Reading a Predicted Interface: One Minibinder, One Substitution at a Time

The target is a protein annotated as RNA signal recognition particle 4.5S RNA, from Pseudomonadota; the sequence may be one domain of it.

Target sequence: MSYVWGFLVAVPEENKAAYIESAGKSWPLFRDYGATAHWECWEEDVPEGEVTSFPMAVKREPGEKVVFSWVVFPDKATATRCHESFGNDRRWDDLSMPFDGKRMVYGYFDQVFAQTA

The binder is a 72-residue minibinder.

Starting binder sequence: NGWTAEELVEEFDDLVENFDAEDLLNLSDLVLLRIFFVEFLKDPEASPEEKERVRKALERWDEFFERIRAAR

Predicted complex (target, then binder):
């Protein structure tokens, strides 16, 4: 059963290209350490919400867009080894984080259902 | 990256104080902090004093990480 590292971030719209470039640099690293998929989804049309919403979750500010992202691992042990590579593989140092990291939301999920066409 | 030097160092100290090596979320917090340390050191607007503070925290991060690895 796959194991998912999920994220929500609020990215200034002017930083979209830098964000995509950083994601592109990260994929070979994730792949080398066993990740099977990486998705970065830029806000197109999301509700503002009243009780909660994607914008509320990351405290989105004017000029920012929500990015909904995840990295898929085949299991928790693989995800753990990938995380351990951060201390050893200096390629992780070449990434940029062109957004407010204090508002980043993240966690781990069991992939309980998945189908692809 | 949204962090001050003081905030980054405090987050690291808090994490280390209550760190559980069996908790993948603790490990995730730790590796994300390393990314933010490195990003801070690249910021041309951060003062030399601030960068030195974060650089020392990064050295402590590397030492702490090695202790975790050795315990496994």
């Amino acid at each position: 059963m796959s194991y998912v590292w999920g994220f929500l971030v609020a990215v200034p719209e002017e930083n979209k290209a830098a964000y995509i470039e950083s994601a592109g640099k990260s994929w070979p690293l994730f792949r080398d350490y066993g990740a099977t998929a990486h998705w970065e989804c830029w806000e197109e049309d999301v509700p503002e919400g009243e009780v909660t919403s994607f914008p509320m979750a990351v405290k989105r500010e004017p000029g920012e867009k929500v990015v909904f992202s995840w990295v898929v691992f085949p299991d928790k042990a693989t995800a753990t080894r990938c995380h351990e590579s951060f201390g050893n593989d200096r390629r992780w140092d070449d990434l940029s984080m062109p957004f407010d990291g204090k508002r980043m939301v993240y966690g781990y999920f069991d992939q309980v259902f998945a189908q692809t066409a | 990256n949204g962090w001050t030097a003081e905030e980054l160092v405090e987050e690291f100290d808090d994490l280390v104080e209550n760190f559980d090596a069996e908790d993948l979320l603790n490990l995730s917090d730790l590796v994300l902090l390393r990314i933010f340390f490195v990003e801070f050191l690249k910021d041309p607007e951060a003062s030399p004093e601030e960068k030195e503070r974060v650089r020392k925290a990064l050295e402590r991060w590397d030492e702490f990480f090695e202790r975790i690895r050795a315990a496994r």

Every structure and every verdict below is a structure predictor's opinion of the interface, not a laboratory measurement.

The target's site mixes three surfaces. Strand residues Y3, W5, Y106 and Y108 offer aromatic rings. Helical residues run from K76 through H83 and F86 to the charged R90 and D93. Loops add L95, S96 and M97 on one side and M104 on another, with G101 and K102 in a nearby helix. The binder meets this mostly with its helix 2: L24, L27, V31, L32, I35 and F36 supply greasy contacts, while R34, E39 and K42 supply polar ones. Its N-terminal loop reaches the target's G101 and K102, and helix 3 and the C-terminus lie near the target's E84 and G87. This design is the first parent; whenever a mutant is predicted to bind better, it becomes the next parent.

What happens when an arginine in the middle of helix 2 becomes an aromatic residue, R34→Y?

Result: the mutant is predicted to bind far worse, so the parent stays. The binder's R34 forms a salt bridge with the target's D93, despite sitting close to the like-charged R90. Y34 still hydrogen-bonds to both target residues and packs on D93, but it carries no positive charge. Losing the charge pairing is the likely cost.

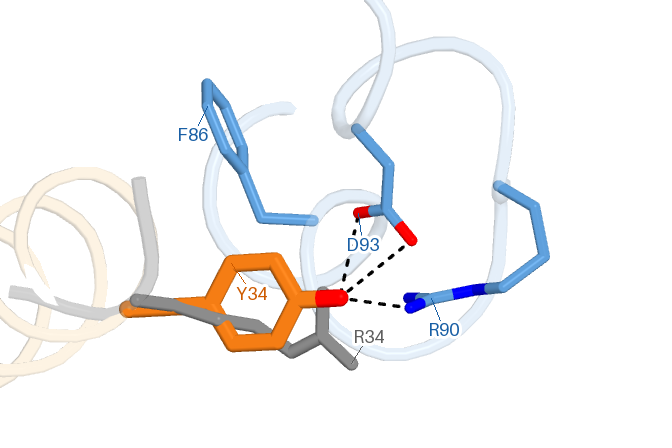
Close-up of R34→Y with the target's F86, R90 and D93; the old side chain is gray, the new one orange and the target's residues blue. In every panel, a dashed line is a polar contact in that particular model; the text counts only contacts that most of the models share.

Further along helix 2, how does exchanging an acid for its smaller, neutral relative fare, E39→N?

Result: this mutant is predicted to bind better and becomes the parent. The binder's E39 only packs against the target's S96. N39 keeps that contact, and its side chain also hydrogen-bonds to the backbone of the target's L95 and M97. Those new bonds probably outweigh the one that the binder's K42 gives up at the L95 backbone.

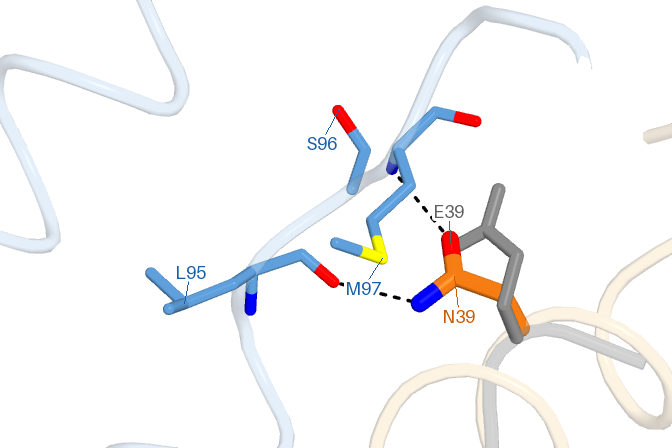
Close-up of E39→N with the target's L95, S96 and M97.

What if position 34 has no side chain at all, R34→G?

Result: the mutant is predicted to bind far worse, and the parent is kept. The salt bridge to the target's D93 disappears, and G34 makes only marginal contact with the target's F86. The binder's S28 also loses its hydrogen bond to the target's W5. As with tyrosine, the missing positive charge is a plausible reason.

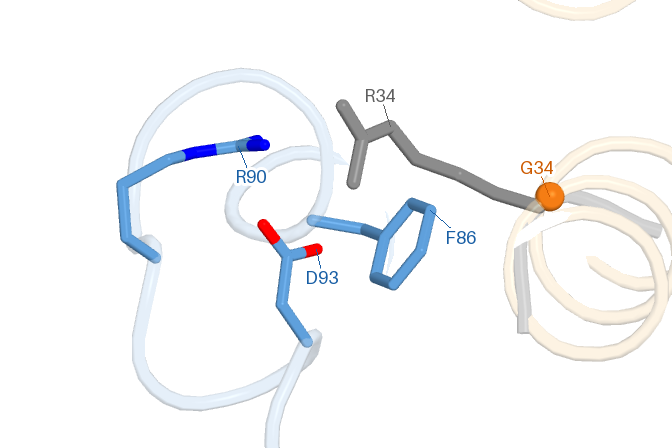
Close-up of R34→G with the target's F86, R90 and D93.

Now three substitutions together, one in the N-terminal loop and two in helix 2: what does W3→F + V31→T + I35→L do?

Result: the triple mutant is predicted to bind better and becomes the parent. F3 touches the target's G101 and K102 just as W3 did, and L35 covers the target's F86 and M97 just as I35 did. T31 keeps V31's packing on the target's H83 and F86 while adding a hydrogen bond to H83. That polar gain may help, but nothing here separates the three contributions.

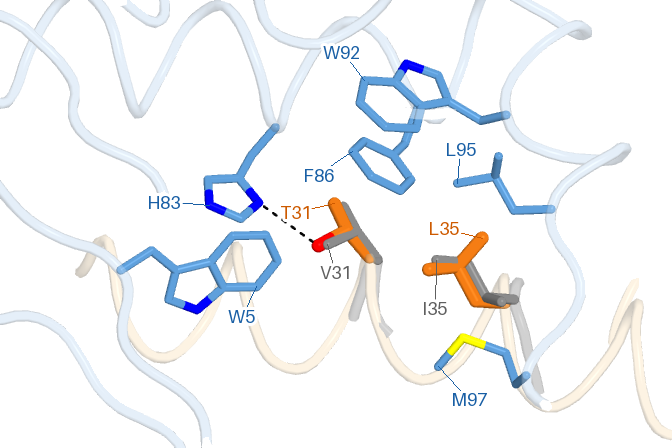
Close-up of V31→T and I35→L with the target's W5, H83, F86, W92, L95 and M97.

Can a helix 2 valine be trimmed, V38→A?

Result: the mutant is predicted to bind about as well as the parent, which stays in place. Both V38 and the smaller A38 pack on the target's D93. An acidic neighbor probably gives a larger greasy side chain little extra to hold.

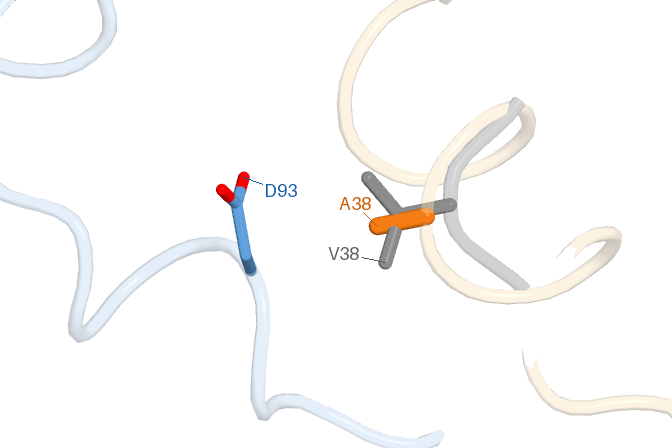
Close-up of V38→A with the target's D93.

On helix 3, does removing a negative charge matter, E66→Q?

Result: the prediction is essentially unchanged, and the parent is kept. The binder's E66 only grazes the target's N88, and Q66 only grazes G87. With so little contact either way, charge here likely has little to act on.

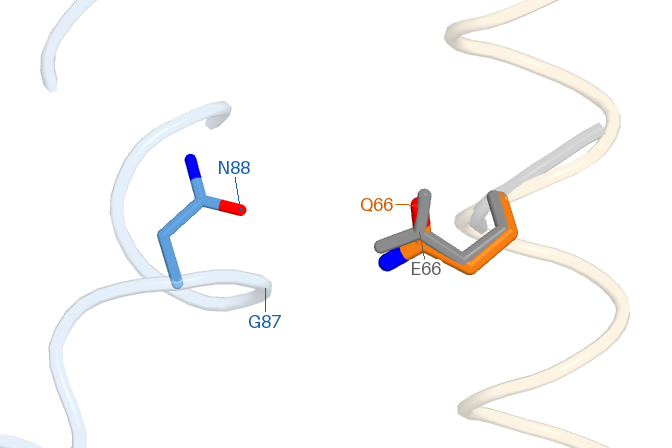
Close-up of E66→Q with the target's G87 and N88.

In the loop before helix 2, what does shortening an acid do, E22→D?

Result: the mutant is predicted to bind no differently in any meaningful way, so the parent remains. Both E22 and D22 make only slight contact with the target's K76. The charge is the same and the residue sits at the edge of the interface, which fits a neutral outcome.

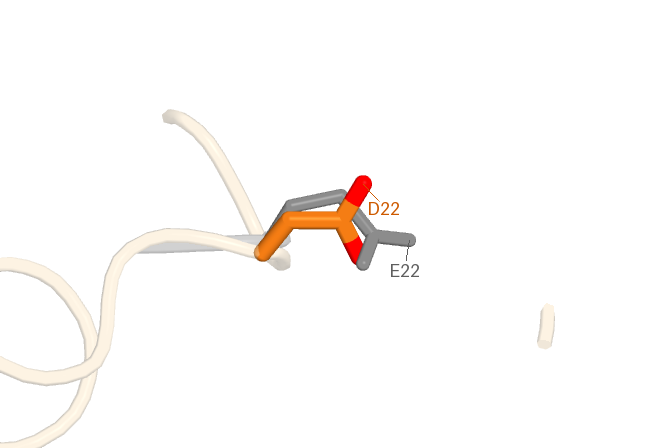
Close-up of E22→D, with no target residue close enough to be drawn.

How does a small neutral residue in helix 2 compare with a charged one, S28→D?

Result: the mutant is predicted to bind far worse, and the parent holds. The binder's S28 packs on the target's W5 and H83. D28 gains hydrogen bonds to both and also touches Y106 and Y108, so the contacts at this position do not explain the drop. One possibility is that a negative charge is poorly suited to such aromatic surroundings. Nearby, the binder's L27 loses its contacts with the target's T80 and H83.

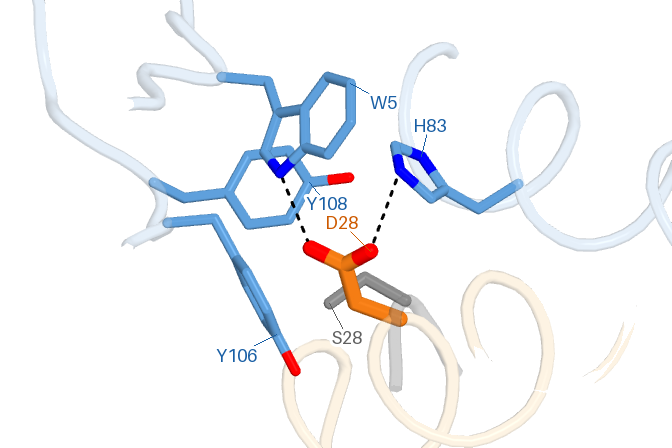
Close-up of S28→D with the target's W5, H83, Y106 and Y108.

What follows from changing two loop positions and the helix 2 arginine at once, F3→I + E22→Q + R34→A?

Result: the triple mutant is predicted to bind far worse, leaving the parent unchanged. I3 still packs on the target's K102 but not on G101, and Q22 has no steady contact. A34 has none either, so the salt bridge to the target's D93 is gone. That loss is a reasonable suspect, given the other neutral residues tried at 34, though the trio cannot assign blame.

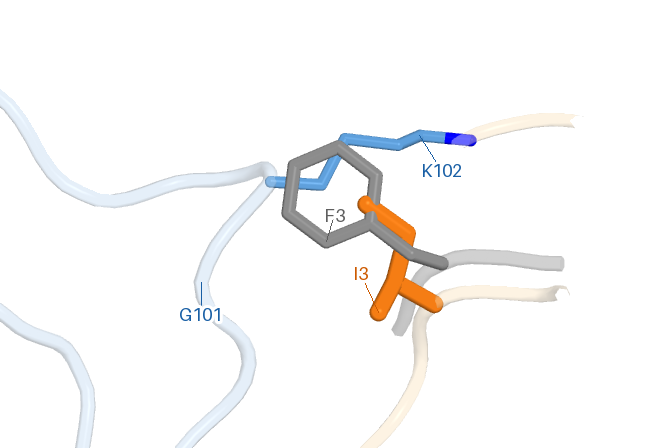
Close-up of F3→I with the target's G101 and K102.

What does a polar side chain do in place of a helix 2 leucine, L32→N?

Result: the mutant is predicted to bind worse, and the parent stays. The binder's L32 packs on the target's W5, M104 and Y106. N32 hydrogen-bonds to Y106 and packs there, but no longer covers W5 or M104. One polar contact probably does not repay the lost greasy surface.

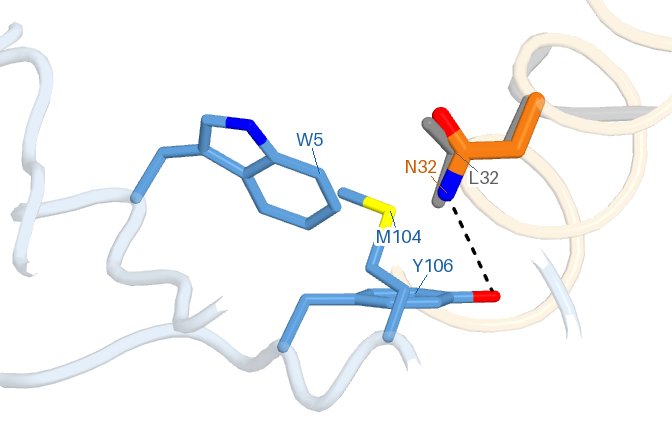
Close-up of L32→N with the target's W5, M104 and Y106.

Next come two helix 2 positions and the C-terminal residue: how does L27→N + R34→V + R72→H fare?

Result: this mutant is predicted to bind far worse, so the parent is retained. None of the three new side chains is placed with confidence against the target. In the parent, L27 packs on the target's T80 and H83, while R34 and R72 pair with D93 and E84. Giving up greasy contact and two positive partners together may be too much, but the shares are unknown.

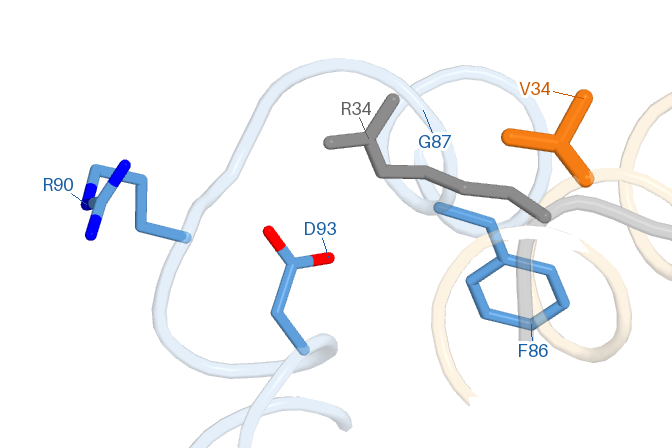
Close-up of R34→V with the target's F86, G87, R90 and D93.

Does it matter which positive residue ends the chain, R72→K?

Result: the mutant is predicted to bind about equally well, and the parent is kept. K72 retains the salt bridge to the target's E84, though not the packing that R72 has there. Keeping the charge is probably enough to leave the balance unchanged.

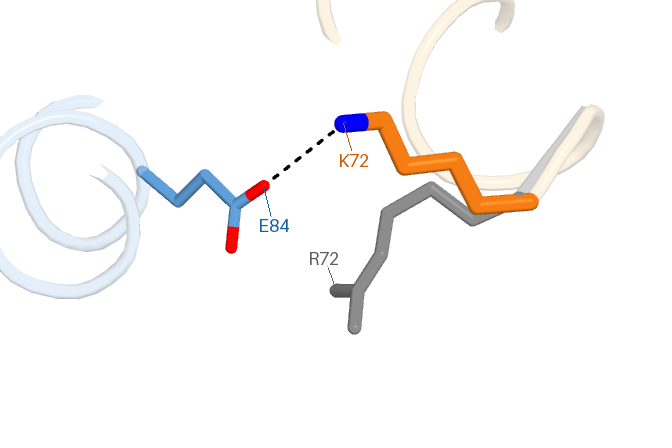
Close-up of R72→K with the target's E84.

What about a larger N-terminal residue combined with smaller ones in helices 2 and 3, G2→L + L27→V + W61→F?

Result: the mutant is predicted to bind worse, and the parent survives. L2 gains packing on the target's F99 and a hydrogen bond from its own backbone to K102. Against that, V27 hardly meets the target's E84 and loses T80 and H83, while F61 loses W61's contact with G87. Smaller side chains may reach less well, but the effects cannot be separated.

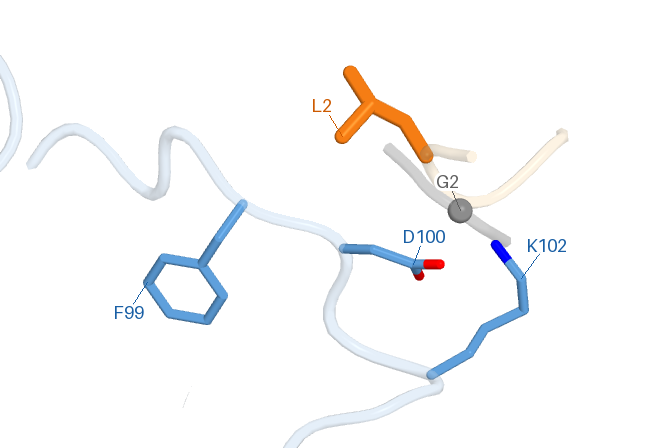
Close-up of G2→L with the target's F99, D100 and K102.

Back at the C-terminus, what if the charge goes altogether, R72→M?

Result: the prediction is level with the parent, which remains. M72 packs on the target's E84 but cannot form the salt bridge. At this end of the chain, contact without charge seems to serve about as well.

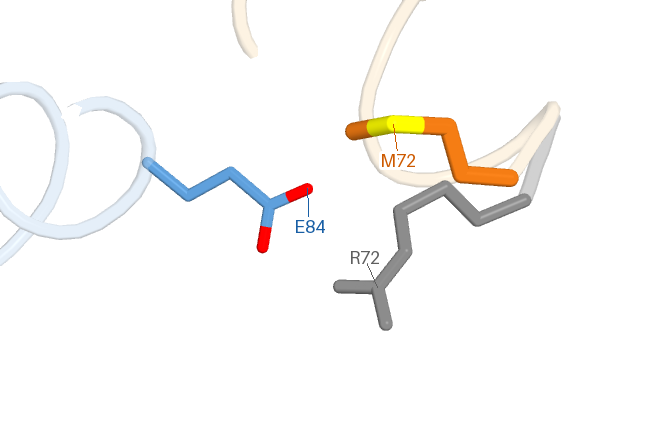
Close-up of R72→M with the target's E84.

How does position 39 take a greasy side chain, N39→I?

Result: the mutant is predicted to bind far worse, and the parent stands. I39 packs on the target's M97, but it loses S96 and both side-chain hydrogen bonds to the backbone of L95 and M97. A purely greasy side chain cannot replace those bonds, which is the likely problem.

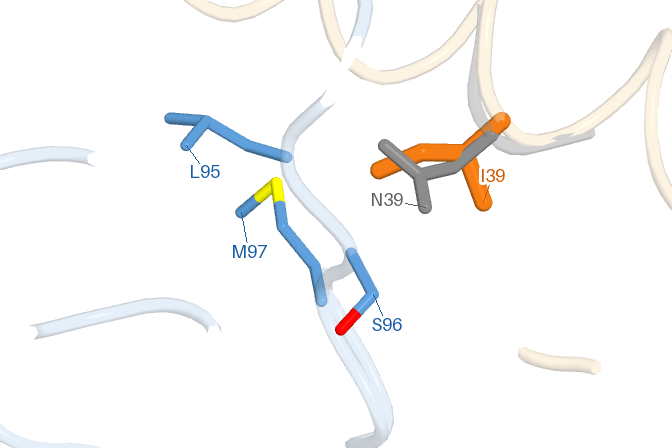
Close-up of N39→I with the target's L95, S96 and M97.

And if the helix 2 threonine loses one methyl group, T31→S?

Result: the mutant is predicted to bind worse, so the parent is not replaced. S31 keeps the hydrogen bond to the target's H83 and adds one to its backbone, yet no longer packs on that residue. The missing methyl probably costs greasy contact. The binder's L27 and S28 also lose packing, on T80 and H83 and on W5 respectively.

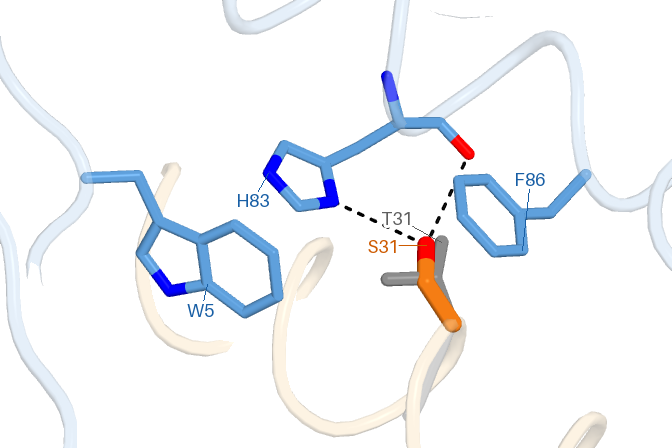
Close-up of T31→S with the target's W5, H83 and F86.

The best design overall is therefore the parent carrying W3→F, V31→T, I35→L and E39→N. It is predicted to bind far better than the starting binder, with a confidently modelled interface.

Final binder sequence: NGFTAEELVEEFDDLVENFDAEDLLNLSDLTLLRLFFVNFLKDPEASPEEKERVRKALERWDEFFERIRAAR

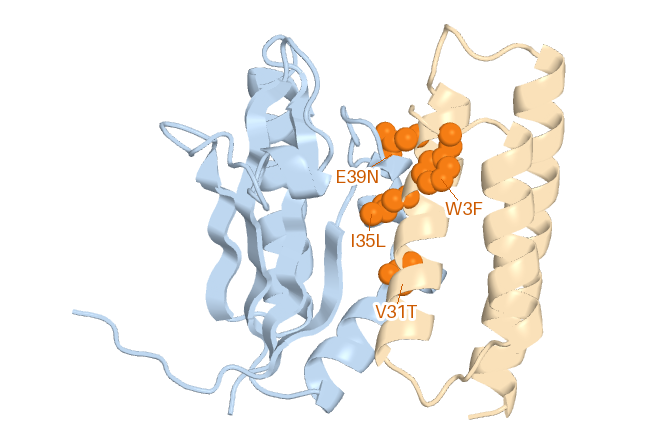
The whole final complex, with the target pale blue, the binder pale orange and the side chains that differ from the start shown as orange spheres.

What does this target want from a binder? The predictions favor a helix 2 that is greasy where it meets the target's rings and precisely polar at its edges. Position 32 should be greasy, to cover the target's W5, M104 and Y106. Position 34 should keep its arginine opposite the target's D93: tyrosine and glycine each fail alone, and alanine and valine appear in failing combinations. Position 39 favors asparagine, which can bond to the loop backbone at L95 and M97, over glutamate or isoleucine.

At position 31, threonine is favored over serine, pairing a hydrogen bond to the target's H83 with greasy contact; its edge over valine was seen only alongside other substitutions. Position 28 favors small, neutral serine over aspartate. Leucine at 27 looks useful, but it was only ever changed in company, as were positions 3 and 35.

Positions 22, 38, 66 and 72 tolerate the single substitutions tried, so they are gentler places to vary. The main things to avoid are a negative charge at 28, a neutral residue at 34, and the assumption that a new hydrogen bond always pays for lost packing or charge.